Q: The target is an endoflagellar protein from Eubacteriales.

Target sequence: MIELTQLNGISFSLNEQLIEIIESIPETKISLTNGRYYLVKESREEITEKIIKFEQNVFKHIIGPKMQPEE

Starting minibinder: DEESDRYQKNFLKDMAKRAKRIAEKFKKKDSEEAKKIVSALEKLIKLLEKYANEDGGGLYKLAGDKEAASLLKKIPNYAAGLLPLAAFIELYNQ

Here is the predicted structure of the unmutated complex.
Amino acid sequence: MIELTQLNGISFSLNEQLIEIIESIPETKISLTNGRYYLVKESREEITEKIIKFEQNVFKHIIGPKMQPEE
Amino acid sequence: DEESDRYQKNFLKDMAKRAKRIAEKFKKKDSEEAKKIVSALEKLIKLLEKYANEDGGGLYKLAGDKEAASLLKKIPNYAAGLLPLAAFIELYNQ
Repeated sequence: MIELTQLNGISFSLNEQLIEIIESIPETKISLTNGRYYLVKESREEITEKIIKFEQNVFKHIIGPKMQPEE
Repeated sequence: DEESDRYQKNFLKDMAKRAKRIAEKFKKKDSEEAKKIVSALEKLIKLLEKYANEDGGGLYKLAGDKEAASLLKKIPNYAAGLLPLAAFIELYNQ
């Protein structure tokens, strides 16, 4: 889940797994795999960073059991 | 580590499915940029499916494949459905 803010200022949580395309028009439009979309205050760069950080944390806990402990 | 290997296979298959959906959207556009993106996506799909069929460690093997990293650079960040793959490759190459 990542935290986002609609244009009207209402905060919500979005399952990042649903995100398909993020556009700047000039508002940030998040298109979901189910055909729905959100217009949000965050920039595409901010959302990209949130997704990357979230996914890297997941990877460290799930698919790296053979990695060295220092990592 | 059967769970880790199963996660890796499912992750690769999911990324291939997402890449196919995104490619179909770009195929509807009639521009040279869209054609280049579709070509990169189609090559990436082949790699994703190849490594999804590997016995163990398929995601790590993909992340070490320089072609995969090169193809992702050609795919714009607005194709956000592939960001989990880009995130893993970035982490692996740190």

A: All structures and binding effects here are computed predictions, with no experimental measurements behind them.

Q: Might the binder's Tyr7Thr+Phe11Tyr variant be expected to bind the target more poorly?

A: Yes, far poorer binding is expected. In helix 1, binder Tyr7 rests against target Phe59, Ile62 and Ile63, and binder Phe11 also meets Phe59. The variant cannot be placed reliably on the target. Losing one ring and adding a hydroxyl to the other may suit this greasy patch badly. The starting design remains the template.

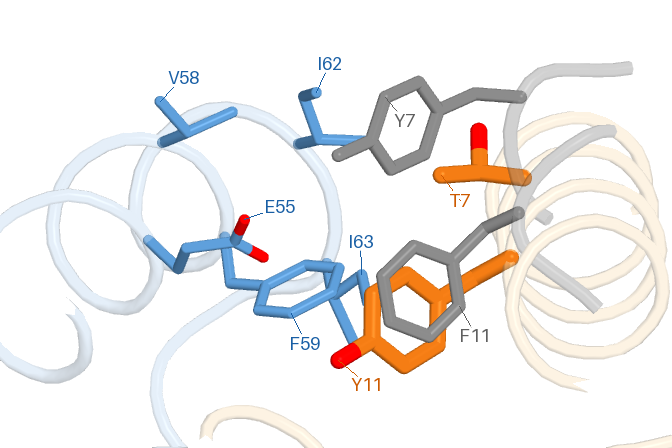
Tyr7Thr+Phe11Tyr, with old side chains in gray, new ones in orange, and target residues including Phe59, Ile62 and Ile63 in blue. Each close-up shows one of several predicted models, with close polar atoms joined by dashes; the text goes by what most predictions agree on, which may be fewer bonds.

Q: Does Tyr78Val leave binding intact?

A: Yes, and it is predicted to improve it. This helix 4 residue keeps its backbone hydrogen bond to target Ile22, while its packing shifts from target Arg44 to Glu23. Compact, branched valine may fit better beside the target's strand. This variant becomes the template.

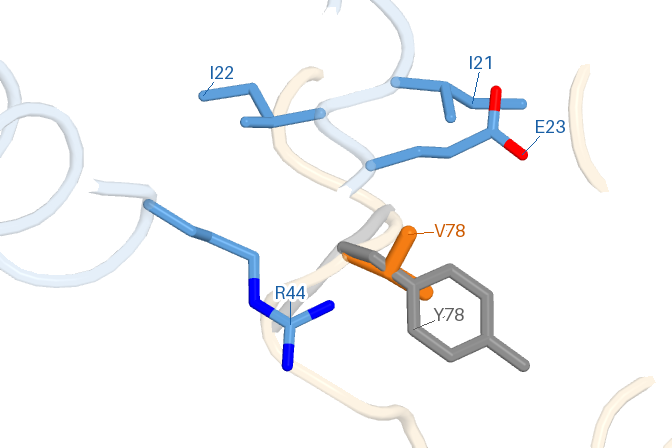
Tyr78Val beside target Ile22, Glu23 and Arg44.

Q: Is binding preserved, improved, or reduced following Tyr60Phe+Tyr92Pro?

A: Greatly reduced, in the prediction. Binder position 60, in helix 3, keeps target Ile63 and Met67 but loses Lys66. Position 92 loses a faint contact with target Met67. Proline lacks the backbone hydrogen a helix needs and may fray helix 5, though this pair cannot separate the edits.

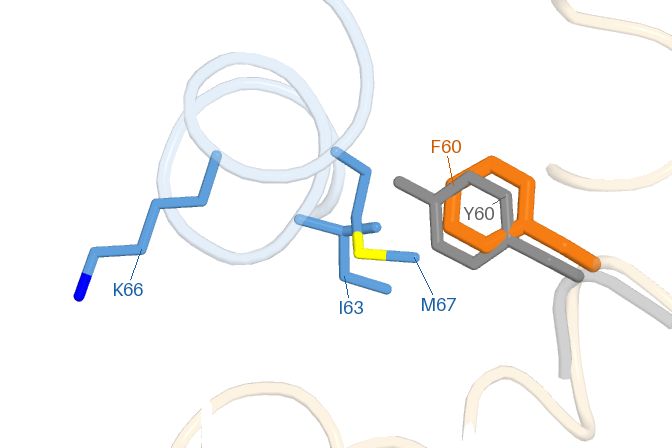
Tyr60Phe with target Ile63, Lys66 and Met67.

Q: Say whether Tyr60Phe+Pro76Lys raises binding.

A: It does, as modelled. Binder Phe60 keeps only target Met67, while Lys76 in helix 4 grazes target Thr48 and Ile52, where proline had no lasting contact. Binder Ile22 and Phe26 also gain packing against target Ile21. Removing proline may let the binder settle more closely. Since Tyr60Phe is tolerated here, Tyr92Pro probably caused the previous loss. Tyr60Phe and Pro76Lys both enter the template.

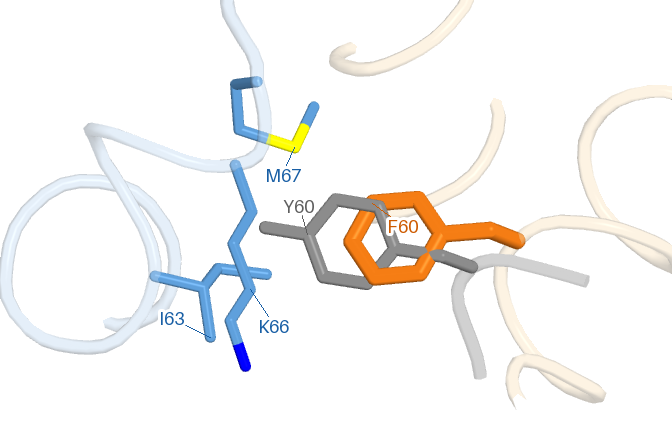
Tyr60Phe near target Ile63, Lys66 and Met67.

Q: Might Asp1Ser+Leu71Asn be expected to bind more poorly?

A: No; it is predicted to bind better. Neither the binder's first residue nor position 71 in helix 4 touches the target consistently, before or after, so contacts don't explain the gain. Both edits are carried forward.

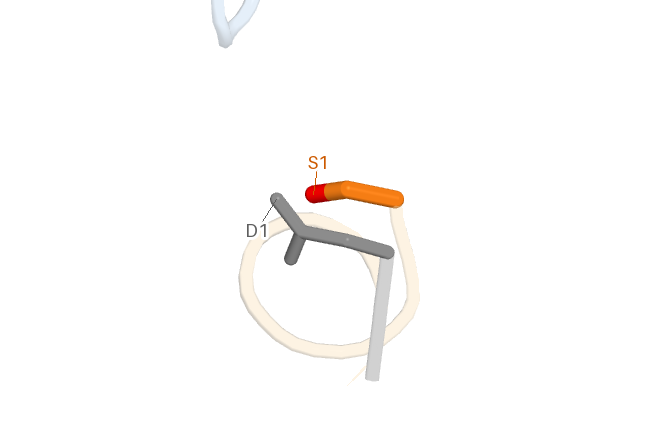
Asp1Ser, with no target residue near enough to draw.

Q: Does Lys25Asn+Asn77Tyr leave binding intact?

A: Yes, predicted binding is essentially untouched. In helix 1, binder Asn25 still meets target Ile21 but loses lysine's salt bridge to Glu20. In helix 4, binder Tyr77 lies against target Arg44, Glu45 and Thr48, which asparagine only brushes. Loss and gain may cancel. The template stays.

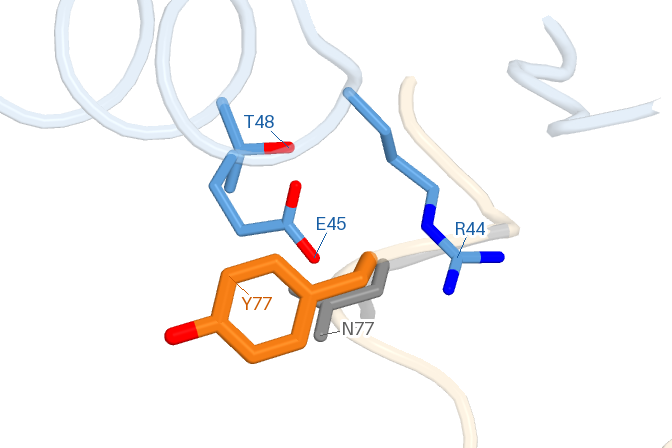
Asn77Tyr beside target Arg44, Glu45 and Thr48.

Q: Is binding preserved, improved, or reduced following Ile22Met in the binder?

A: Reduced, by the prediction. Both side chains reach from helix 1 to target Glu20 and Ile21, so the contacts explain little. Flexible methionine may fill that space less snugly than branched isoleucine, which is kept.

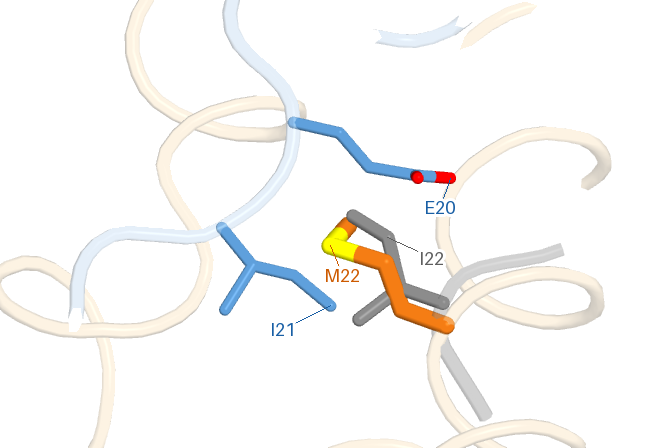
Binder Ile22Met against target Glu20 and Ile21.

Q: Say whether Asn77Phe raises binding.

A: It doesn't; computed binding is flat. The ring firms up glancing contacts with target Glu45 and Thr48, while binder Lys25 loses packing against target Glu20. As with tyrosine, an aromatic here brings no evident net benefit, and the template keeps Asn77.

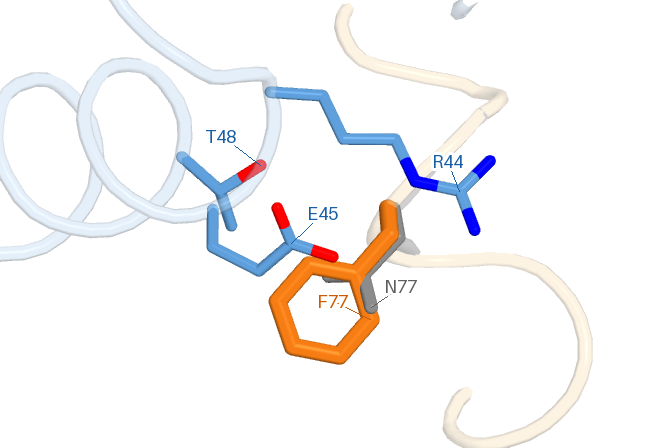
Asn77Phe with target Arg44, Glu45 and Thr48.

Q: Might Ser4Gln+Val78Met be expected to bind more poorly?

A: Yes, poorer binding is expected. In helix 1, binder Ser4 hydrogen-bonds to the backbone of target Lys66; glutamine instead leans on Glu70. Binder Met78 retains the backbone bond to target Ile22 and reaches Arg44. Either the lost serine bond or the longer side chain at 78 could be responsible. Neither edit is kept.

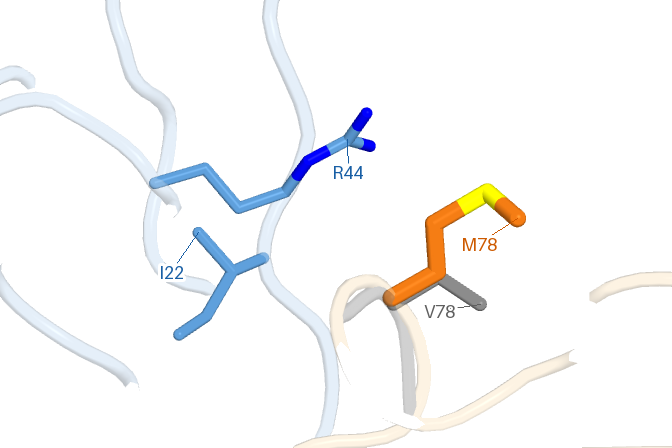
Val78Met beside target Ile22 and Arg44.

Q: Does Ile22Asn+Lys76His leave binding intact?

A: No, it impairs predicted binding. Binder Asn22 only skims target Glu20 and Ile21, where isoleucine sits firmly. Binder His76, like lysine, makes just light contact around target Thr48. Lost hydrophobic packing at 22 seems the likelier cause, though it isn't isolated.

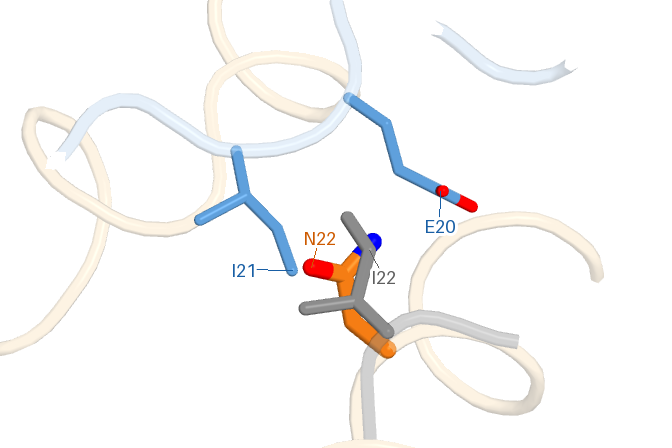
Binder Ile22Asn near target Glu20 and Ile21.

Q: Is binding preserved, improved, or reduced following Val78Thr+Leu91Pro?

A: Reduced, as computed. Binder Thr78 keeps its backbone pairing and adds a hydrogen bond to target Arg44. But binder Leu91, in helix 5, nestles among target Gln56, Phe59, Lys60 and Ile63, whereas proline scarcely reaches Gln56. The lost packing and a strained helix plausibly outweigh the new bond.

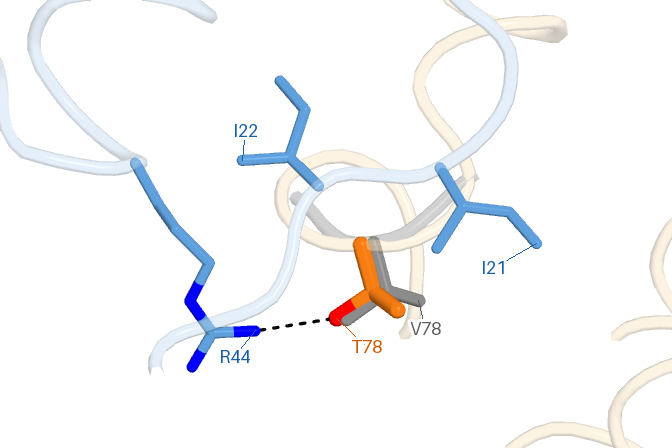
Val78Thr with target Ile21, Ile22 and Arg44.

Q: Say whether Asp5Asn raises binding.

A: It doesn't; predicted binding is about level. This helix 1 position makes no lasting target contact in either form, so its charge seems to matter little. The template is unchanged.

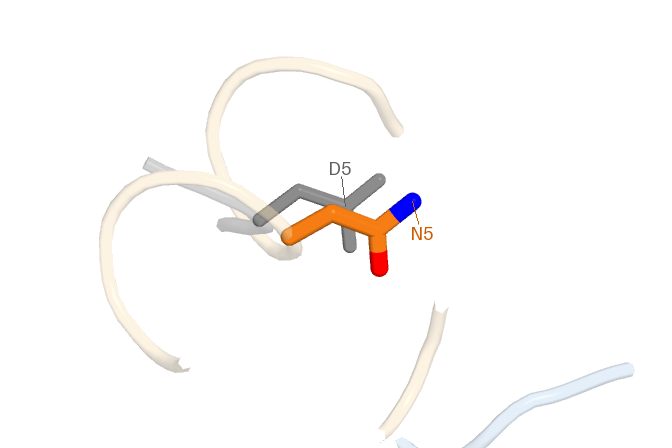
Asp5Asn, with no target residue close enough to show.

Q: Might Ala80Trp+Gly81His be expected to bind more poorly?

A: Yes, much poorer binding is expected. Binder Ala80 and Gly81, in helix 5, both form backbone hydrogen bonds with target Glu20, and the alanine's methyl tucks against target Ile19 and Ile22. No dependable bound arrangement emerges for the variant. Backbones this close probably leave too little room for bulky rings.

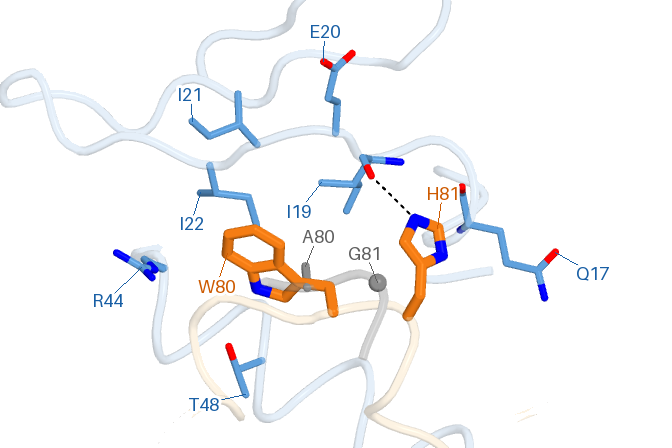
Ala80Trp+Gly81His beside target Ile19, Glu20, Ile21 and Ile22.

Q: Does Ala80Tyr+Phe88Trp leave binding intact?

A: No, it is predicted to impair binding severely. Binder Tyr80 gains a hydrogen bond to target Arg44 but loses Ile19 and the backbone bond to Glu20. Further along helix 5, binder Trp88 keeps target Phe59 and Ile63 and adds Met67. Binder Ile22 and Lys25 both let go of target Ile21. The added bulk may pry the binder off the strand, although neither edit is tested alone.

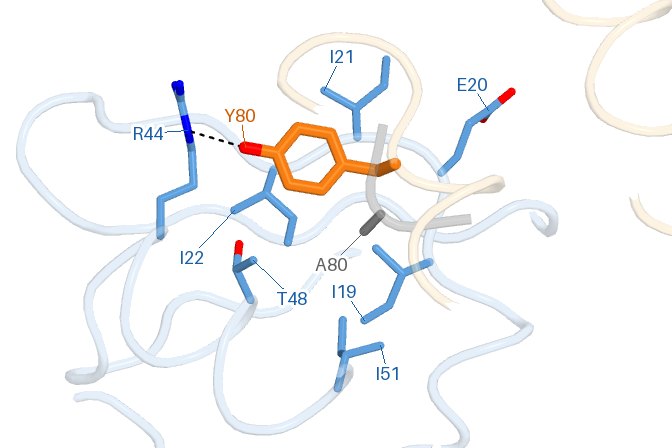
Ala80Tyr among target Ile19, Glu20, Ile22 and Arg44.

Q: Is binding preserved, improved, or reduced following Ser1Arg+Glu90Asp?

A: Sharply reduced, in the prediction. Binder Arg1 gains contact with target Glu70, while position 90 in helix 5 only grazes target Ile52 and Gln56 either way. These contacts don't account for the drop. Aspartate favors helices less than glutamate does, which might contribute.

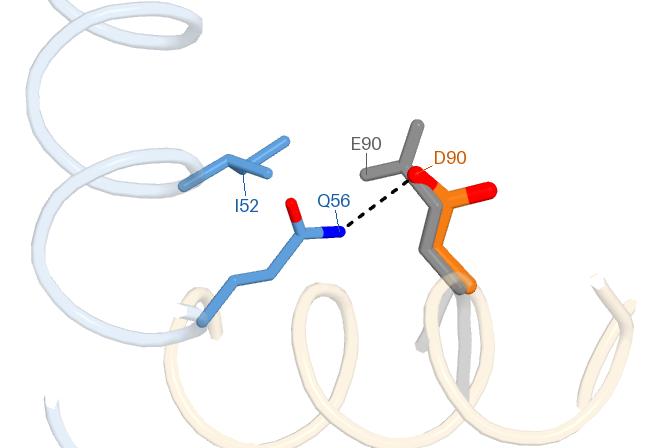
Glu90Asp near target Ile52 and Gln56.

Q: Say whether Asn77His+Gly81Val raises binding.

A: It doesn't; it lowers predicted binding greatly. The binder docks differently, and neither edited residue stays in touch with the target. Gone are Asn77's light contacts and Gly81's backbone bond to target Glu20. Since position 77 accepts other rings, crowding by valine at 81 is the more plausible cause.

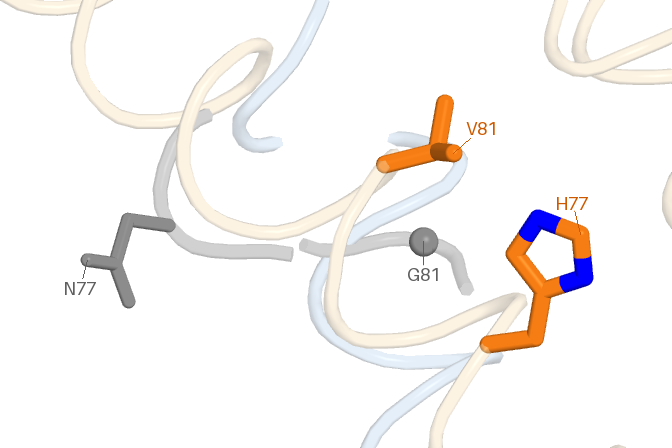
Asn77His+Gly81Val, with the old binder overlaid on the new pose and no target residue near enough to draw.

Q: Which design comes out best overall?

A: The template carrying Asp1Ser+Tyr60Phe+Leu71Asn+Pro76Lys+Tyr78Val. It is predicted to bind far better than the starting design, and its interface is modelled with confidence.

Final sequence: SEESDRYQKNFLKDMAKRAKRIAEKFKKKDSEEAKKIVSALEKLIKLLEKYANEDGGGLFKLAGDKEAASNLKKIKNVAAGLLPLAAFIELYNQ

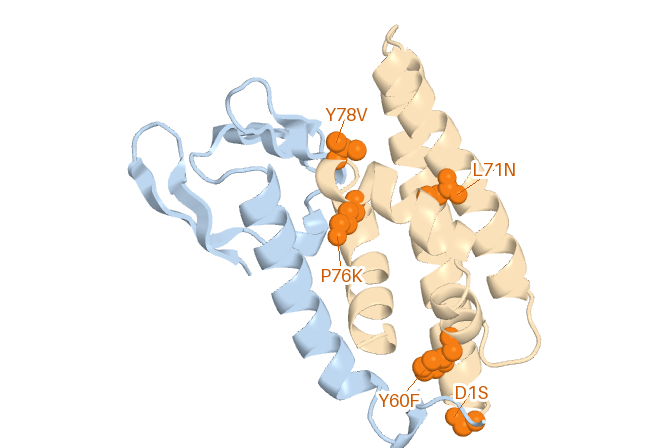
The final complex, with the target pale blue, the binder pale orange, and side chains that differ from the start as orange spheres.

Q: What does this target want from a binder?

A: The predictions favor close backbone pairing with the target strand from Glu20 to Glu23, through binder Val78, Ala80 and Gly81. Compact side chains appear to suit this approach: valine over tyrosine at 78, and very small residues at 80 and 81. Alongside, binder Ile22 supplies branched hydrophobic packing and joins Phe26 against target Ile21. Positive side chains match the strand's acids, with binder Arg21 and Lys25 bridging to target Glu20, and binder Lys29 to target Glu23.

They also favor hydrophobic cover for the target's helical surface. Binder Leu83 and Ala87 meet target Ile52, while binder Phe11, Phe88 and Leu91 gather around target Phe59, the latter two also reaching Ile63. The rings of binder Tyr7 and Phe60 lie against target Met67.

The predictions argue against bulk at binder positions 80 and 81, proline late in helix 5, methionine or asparagine at 22, and a smaller or more polar pair at 7 and 11, though most of that evidence comes from paired edits. Extra contact alone, such as a ring at 77 provides, need not improve predicted binding.